# A minibinder against a Synechococcus DUF985 domain-containing protein

Target sequence: MNNLEGLIQQHQLKRHPEGGWYRELHRSTALVQRPDAAKRPGLTAILFLLPKDEISCWHRVVGADEAWIHIDGADLNLFQCKPDGSGLQETSLNRNNPLHVVPGGCWQAARCDGSYALVSCCVGPGFDFADFEMLRQQLESKRPVLPHPELI

Starting binder sequence: MKNDDDEDDDALFDFVFGIYQKIKQLIQEAIDSGDLSPSEKRELKRLLKRLDNFFNFFVRFYDSEKKKRQ

The two are predicted to dock like this:
Amino acid sequence: MNNLEGLIQQHQLKRHPEGGWYRELHRSTALVQRPDAAKRPGLTAILFLLPKDEISCWHRVVGADEAWIHIDGADLNLFQCKPDGSGLQETSLNRNNPLHVVPGGCWQAARCDGSYALVSCCVGPGFDFADFEMLRQQLESKRPVLPHPELI
Amino acid sequence: MKNDDDEDDDALFDFVFGIYQKIKQLIQEAIDSGDLSPSEKRELKRLLKRLDNFFNFFVRFYDSEKKKRQ
Repeated sequence: MNNLEGLIQQHQLKRHPEGGWYRELHRSTALVQRPDAAKRPGLTAILFLLPKDEISCWHRVVGADEAWIHIDGADLNLFQCKPDGSGLQETSLNRNNPLHVVPGGCWQAARCDGSYALVSCCVGPGFDFADFEMLRQQLESKRPVLPHPELI
Repeated sequence: MKNDDDEDDDALFDFVFGIYQKIKQLIQEAIDSGDLSPSEKRELKRLLKRLDNFFNFFVRFYDSEKKKRQ
């Protein structure tokens, strides 16, 4: 059993649709109402593991901010674009720069700069798959052109 | 860690999620078209909510079946 397999088993991680491995660590019992009237948990938090040979493919969470918090492993390269696909930001998450928040509706993708990166992703208001969009699943007519096409 | 069951499960999720996302986009395009009455828009918005609920049920079912095989 290699170190990566050990981490997956230790934290009871499962595959995430965006790529990588995750487990939900928290889901608030308190509900909040968003400006669009949707009701969501106040906060959700996951543990997310991204190995060298996997990517977090271009995706977005609509209506909620997502904080990425570096915990362990290699640097994680986090890419962010505005909803229209412009304004690429790149952030290297590591112990010296441990936190970045992707605002709701912005596109995001990630790649590990080493064997693996371990992070927490916290979403507020809490995560629901109704808010989750993968770029590759967008209709061609609605699909913005994003940089780093290898991350689709 | 990956095996044939994991690959089949990943493919199933991606297929269902893809269909779900495309249907949502088409319904939203109809809502945004300007061709619908307020009543028709409300009905399509209710349909979107039902579709979201169905997909969340699918995710719970998918997670449950995957755990049984692991």

The target was a DUF985 domain-containing protein from an unclassified Synechococcus, possibly a single domain of it. The 70-residue binder laid two helices across a site that included nonpolar target residues Pro17, Phe129, Phe132 and Met134, with charged target residues Lys14, Arg15 and Asp128 nearby. All structures and binding outcomes here were predicted from modeled complexes, and none was measured.

Each round altered the binder and was compared with the parent sequence, the best design up to that point.

## The surface around target Phe129 and Gln137

Round 1 combined Lys2 to Leu, Asp14 to Gly and Phe55 to Met, and predicted engagement of the target waned. In helix 1, Asp14 had formed a salt bridge with target Arg136 and a hydrogen bond with target Gln137, which glycine could not supply. In helix 2, Met55 lost the phenylalanine's contact with target Phe129. Either loss could have mattered, whereas position 2 had no stable contact before or after.

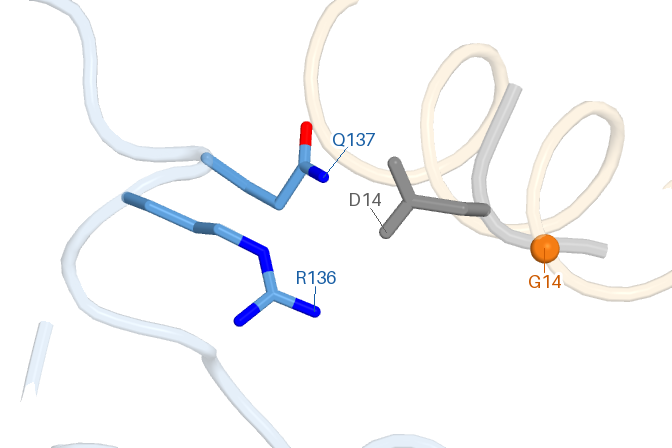
Asp14 to Gly beside target Arg136 and Gln137, with the old side chain gray, the new one orange and target residues blue. Dashes in these pictures mark polar contacts in a single prediction; the discussion ignores those that don't recur across predictions.

In round 2, the variant with Lys2 to Tyr, Tyr20 to His and Lys24 to Tyr was expected to associate far less readily than the parent. It could not be placed reliably on the target. Tyr20 had grazed target Phe129 and Ala130, and Lys24 had hydrogen-bonded to the latter's backbone. A rigid ring may have been a poor replacement for that flexible donor.

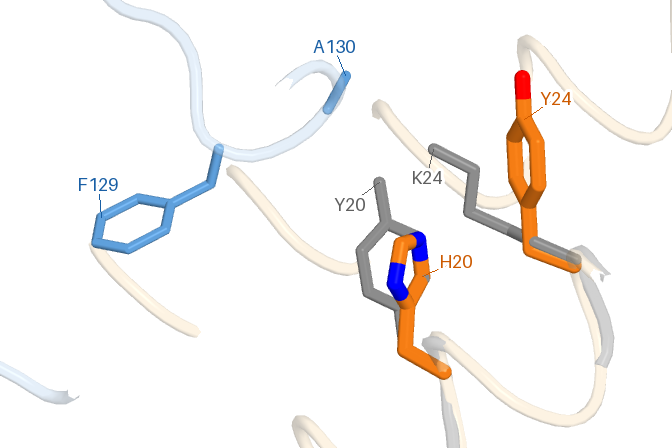
Lys24 to Tyr and Tyr20 to His, overlaid on the earlier pose near target Phe129 and Ala130.

Following Met1 to Leu, Lys22 to Gly and Phe55 to Ile in round 3, modeled binding was much weaker, with no dependable pose. Lys22 had hydrogen-bonded to target Gln137 and rested against target Leu139. Glycine removed that side chain and tends to destabilize helices. Phe55 had now been replaced in two weaker variants, suggesting that its ring suited target Phe129.

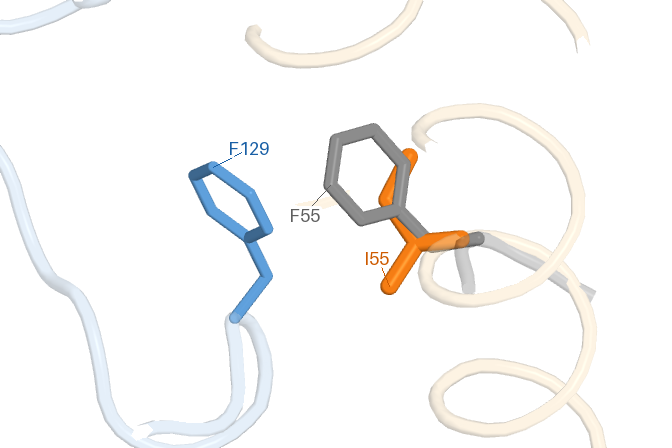
Phe55 to Ile, overlaid on the earlier pose near target Phe129.

## The flanks at target Pro17 and Leu139

Round 4 introduced Asp14 to Leu, Val59 to Ser and Tyr62 to Ser, and predicted engagement intensified. The pose shifted, and Leu14 lay against target Arg15 and Pro17, where a nonpolar side chain could cover the proline ring and the arginine's hydrocarbon stem. Ser59 kept the contact with target Phe129 and added a backbone hydrogen bond to target Lys14, while position 62 stayed unengaged. The gain came despite lost salt bridges at binder positions 10 and 14. All three substitutions entered the parent sequence.

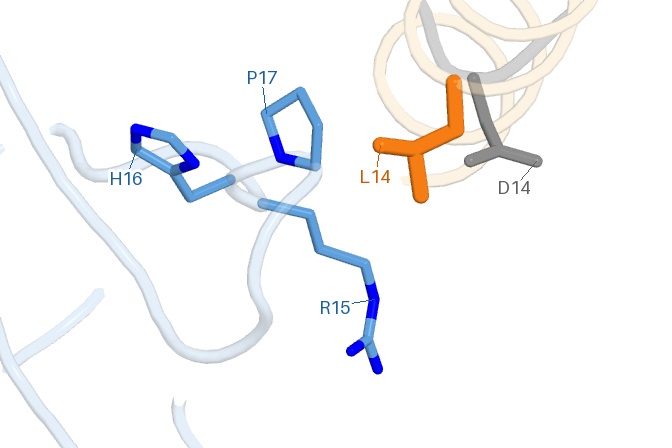
Asp14 to Leu near target Arg15, His16 and Pro17, with the old binder overlaid on the new pose.

The round 5 variant, carrying Glu29 to Leu, Asp52 to Ile and Arg60 to Glu, was predicted to associate far less readily. Positions 29 and 52 still touched target Leu139 and Ala130, respectively, and Glu60 removed a like-charge approach to target Arg27. These contacts did not explain the drop. Elsewhere, however, binder Asp10 and Phe13 left target Lys14, and Asn56 lost its hydrogen bond to the target Phe129 backbone.

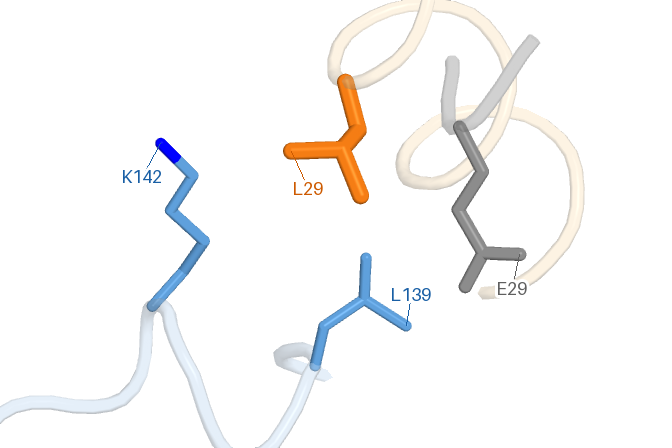
Glu29 to Leu beside target Leu139 and Lys142.

Following Gln21 to Met alone in round 6, the binder was expected to bind more strongly. Both residues leaned on target Gln137, and the only added contact was between binder Asn56 and target Asp128. Glutamine's hydrogen bond to the target Phe132 backbone had vanished in round 4, so methionine may have filled the space without burying an unpaired amide. Met21 was carried forward.

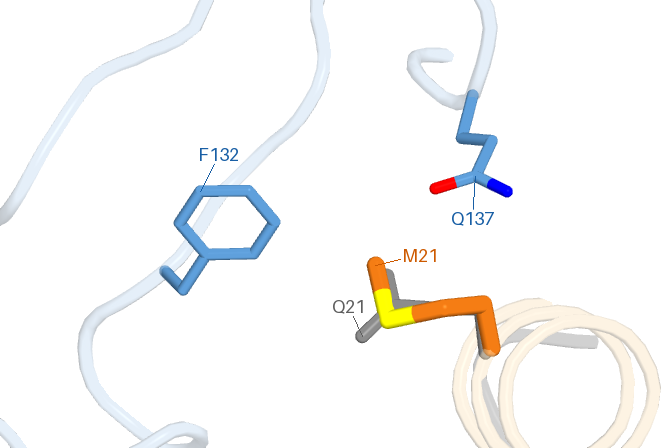
Gln21 to Met beside target Phe132 and Gln137.

## The center, from target Lys14 to Phe129

Round 7 brought Asp10 to Gln, Phe13 to Tyr and Asp32 to Asn, and predicted engagement waned sharply, leaving no trustworthy pose. Asp10 had sat against target Lys14 and Arg15, and Asp32 had formed a salt bridge with target Lys142, so two acids were removed from positive surroundings. Tyrosine also added a hydroxyl where Phe13 had fitted against target Lys14 and Pro17. These effects could not be separated.

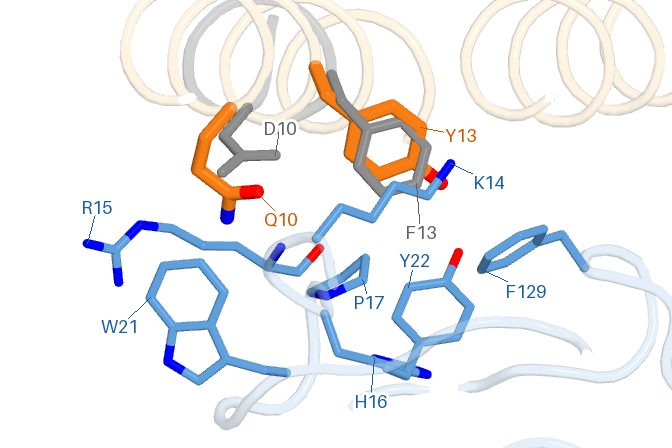
Phe13 to Tyr and Asp10 to Gln, overlaid on the earlier pose near target Lys14, Arg15, Pro17 and Phe129.

With Lys2 to Phe, Asp10 to Glu and Tyr20 to Asp, the round 8 variant was expected to associate much less readily, and its placement was uncertain. Glu10 preserved the charge but lengthened the side chain. Asp20 put a short acid where tyrosine had by then been resting on target Phe129, plausibly a poor match for an aromatic surface.

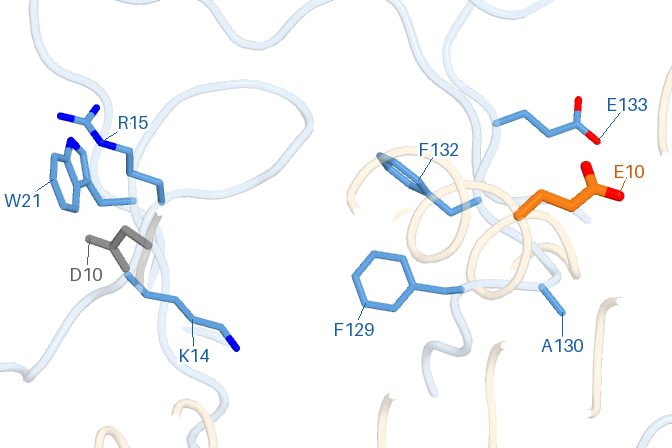
Asp10 to Glu, overlaid on the earlier pose near target Lys14, Arg15 and Trp21.

Following Ser59 to Gln alone in round 9, modeled binding was far weaker. Gln59 still touched target Phe129 but lost the backbone hydrogen bond to target Lys14. Binder Asn56 also lost its hold on target Asp128 and Phe129. Valine and serine had both been accommodated here, so the longer glutamine may have pushed helix 2 out of position.

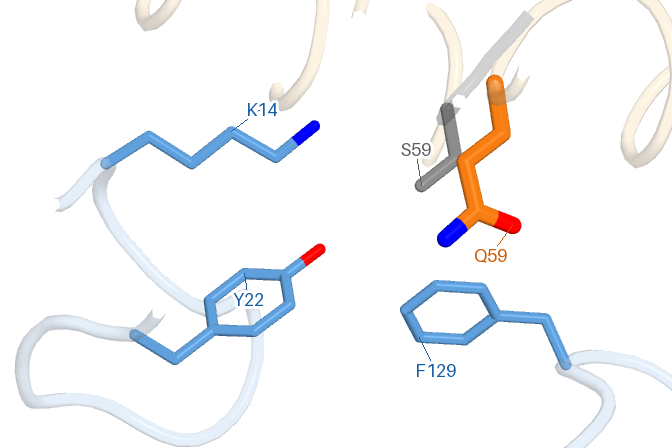
Ser59 to Gln among target Lys14, Tyr22 and Phe129.

Round 10 tested Phe17 to Leu alone, and predicted engagement fell steeply, with no reliable pose. Phe17 had spanned target Pro17, Phe129 and Phe132. Leucine is also hydrophobic, so the loss suggested that this patch needed the breadth of an aromatic ring.

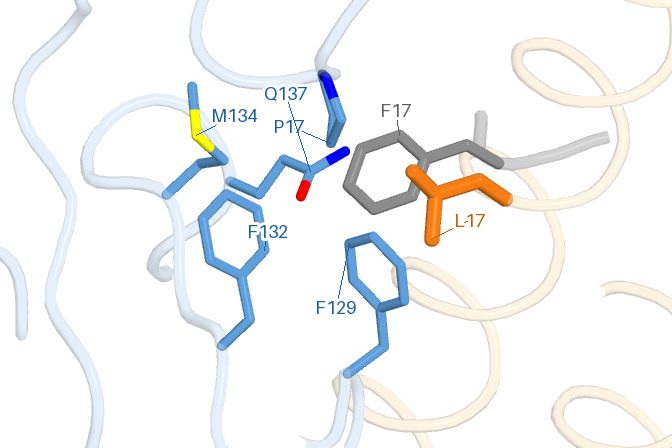
Phe17 to Leu among target Pro17, Phe129, Phe132, Met134 and Gln137.

## The binder's ends and outer positions

In round 11, the variant with Gly18 to Asp, Lys66 to His and Lys67 to Leu was predicted to associate more readily. Asp18 only brushed target Gln137. Near the end of helix 2, His66 kept the hydrogen bond to the target Leu13 backbone and the contact with target Lys14, and added packing against that leucine. Lys67 had stood near the like charge of target Arg23, whereas Leu67 nestled against that residue and target Gln12. Less repulsion and closer packing probably helped, outweighing the loss of Ser59's hydrogen bond. All three substitutions joined the parent sequence.

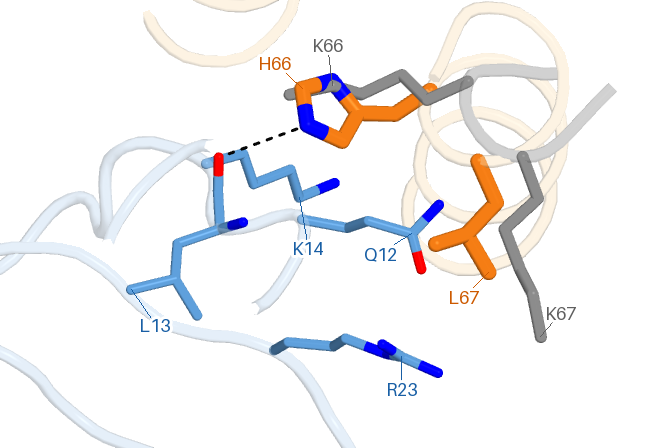
Lys66 to His and Lys67 to Leu beside target Gln12, Leu13, Lys14 and Arg23.

Following Met1 to Phe, Lys2 to Asn and Phe17 to Leu in round 12, expected binding was much weaker. Leu17 reached target Pro17 and Phe129 but missed target Phe132 and Met134, consistent with round 10. The first two binder residues also lost their contacts with target Gln9 and Trp21.

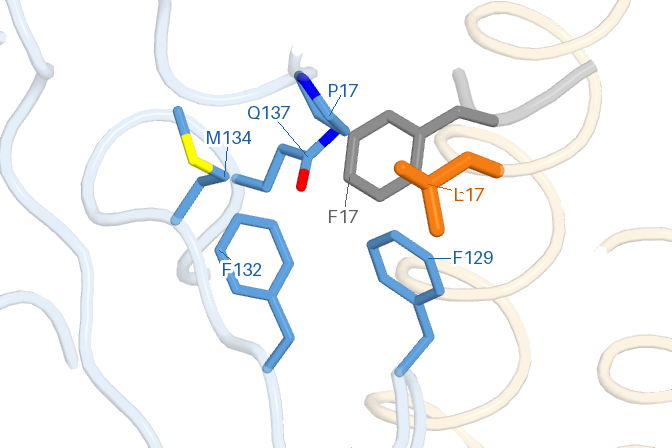
Phe17 to Leu near target Pro17, Phe129, Phe132 and Met134.

Round 13 made the single substitution Gln70 to Asn, and predicted engagement persisted essentially unchanged. Either amide touched target Gln12, so length appeared unimportant at this terminal position. The parent was retained.

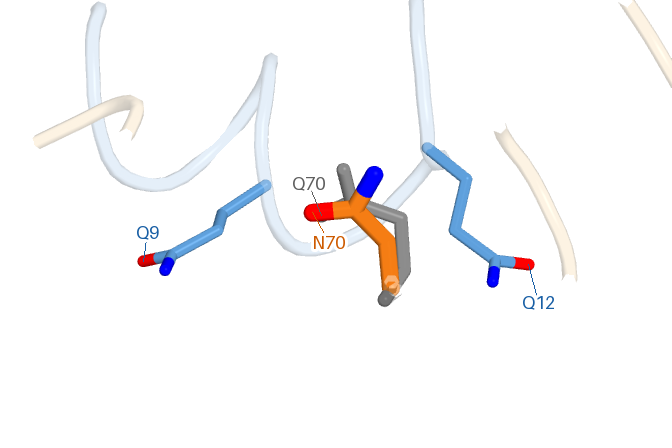
Gln70 to Asn beside target Gln9 and Gln12.

The round 14 variant, with Arg42 to Lys, Asp52 to Ser and Gln70 to Asn, was expected to associate about as readily as the parent. Position 42 stayed off the target, and Ser52 kept the contact with target Ala130, suggesting that a charge was unnecessary there. Asn70 formed a backbone hydrogen bond with target Gln12, without evident net benefit. None was adopted.

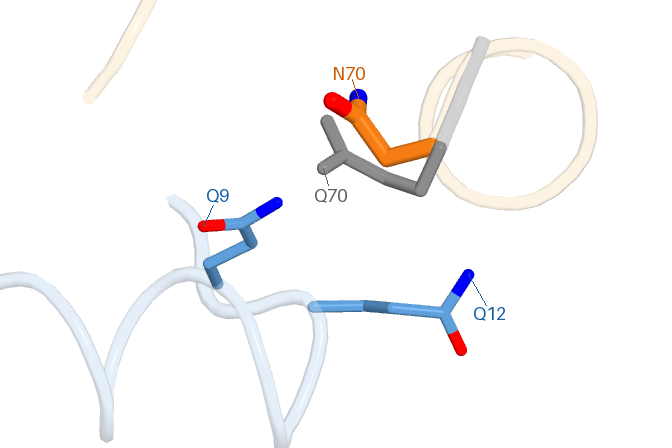
Gln70 to Asn near target Gln9 and Gln12.

Following Arg46 to Lys in round 15, modeled binding was about as strong as before. This helix 2 position kept its charge and made no lasting target contact with either residue. Arg46 stayed.

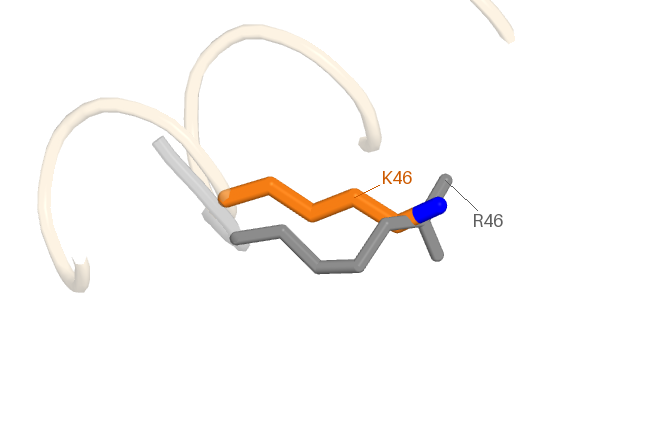
Arg46 to Lys, with no target residue close enough to be drawn.

Round 16 changed Met1 to Asn, and predicted engagement held roughly steady. A backbone hydrogen bond to target Gln9 disappeared, which suggested that this contact in the terminal loop contributed little. Met1 was kept.

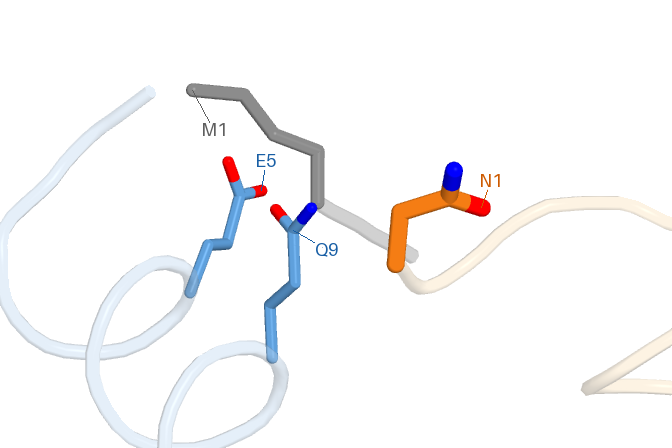
Met1 to Asn beside target Glu5 and Gln9.

## Around target Arg27 and Arg15

In round 17, the variant with Lys24 to Tyr, Arg60 to Glu and Gln70 to Ser was predicted to associate far less readily, and no pose was convincing. Lys24 had only skimmed target Phe129 and Ala130, while Arg60 had packed against target Arg27 despite their shared charge. Tyr24 and Glu60 had each appeared in an earlier, much weaker variant, but neither was tested alone.

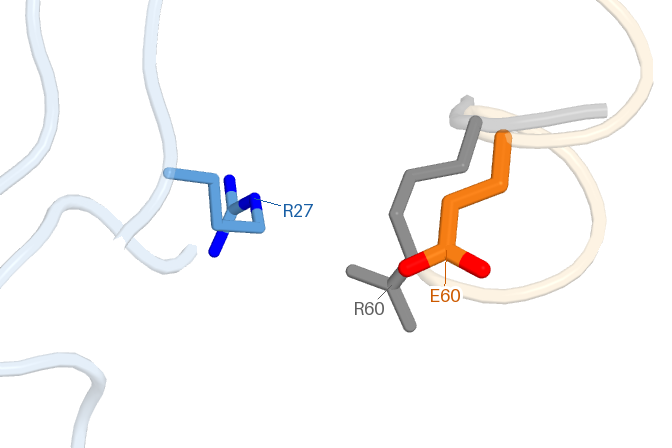
Arg60 to Glu, overlaid on the earlier pose near target Arg27.

Following Leu14 to Asp, Tyr20 to Met and Asp63 to Thr in round 18, expected binding was far weaker. The pose shifted, and Asp14 gained a salt bridge with target Arg15 but lost contact with target Pro17. Met20 did not hold target Phe129, and Thr63 gave up the salt bridge to target Lys14. The new charge pair apparently could not offset these losses.

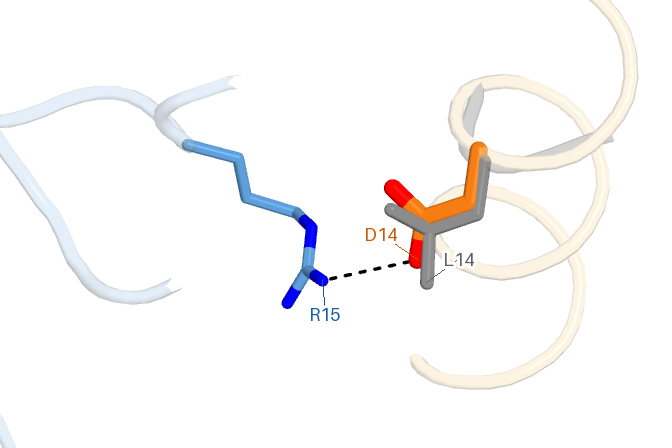
Leu14 to Asp near target Arg15, with the old binder overlaid on the new pose.

## The interface as a whole

The best design came from round 11 and carried Leu14, Asp18, Met21, Ser59, Ser62, His66 and Leu67. Its interface was modeled with confidence, and it was predicted to bind far better than the starting binder.

Final binder sequence: MKNDDDEDDDALFLFVFDIYMKIKQLIQEAIDSGDLSPSEKRELKRLLKRLDNFFNFFSRFSDSEHLKRQ

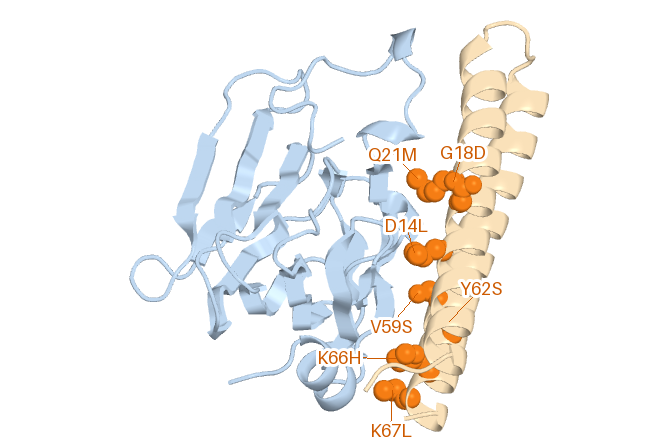
The final complex, with the target pale blue, the binder pale orange and side chains that differ from the start as orange spheres.

The clearest predicted preferences came from single substitutions: Phe17 spanning target Pro17, Phe129, Phe132 and Met134, a compact residue at position 59 beside target Phe129, and Met21 against target Gln137.

On the less certain evidence of combined substitutions, the predictions favored Phe13 and Leu14 over target Pro17, and aromatic Tyr20 and Phe55 against target Phe129. They also favored Asp10, Asp32 and Asp63 near the target's positive side chains, and His66 and Leu67 in place of lysines near target Lys14 and Arg23. Binder Asn56, never substituted, hydrogen-bonded to target Asp128 and the Phe129 backbone. Positions 1, 42, 46, 52 and 70 tolerated modest changes.

The predictions argued against shrinking Phe17, lengthening Ser59 to glutamine, or trading nonpolar packing for a salt bridge, and gave reason for caution with Tyr24 and Glu60.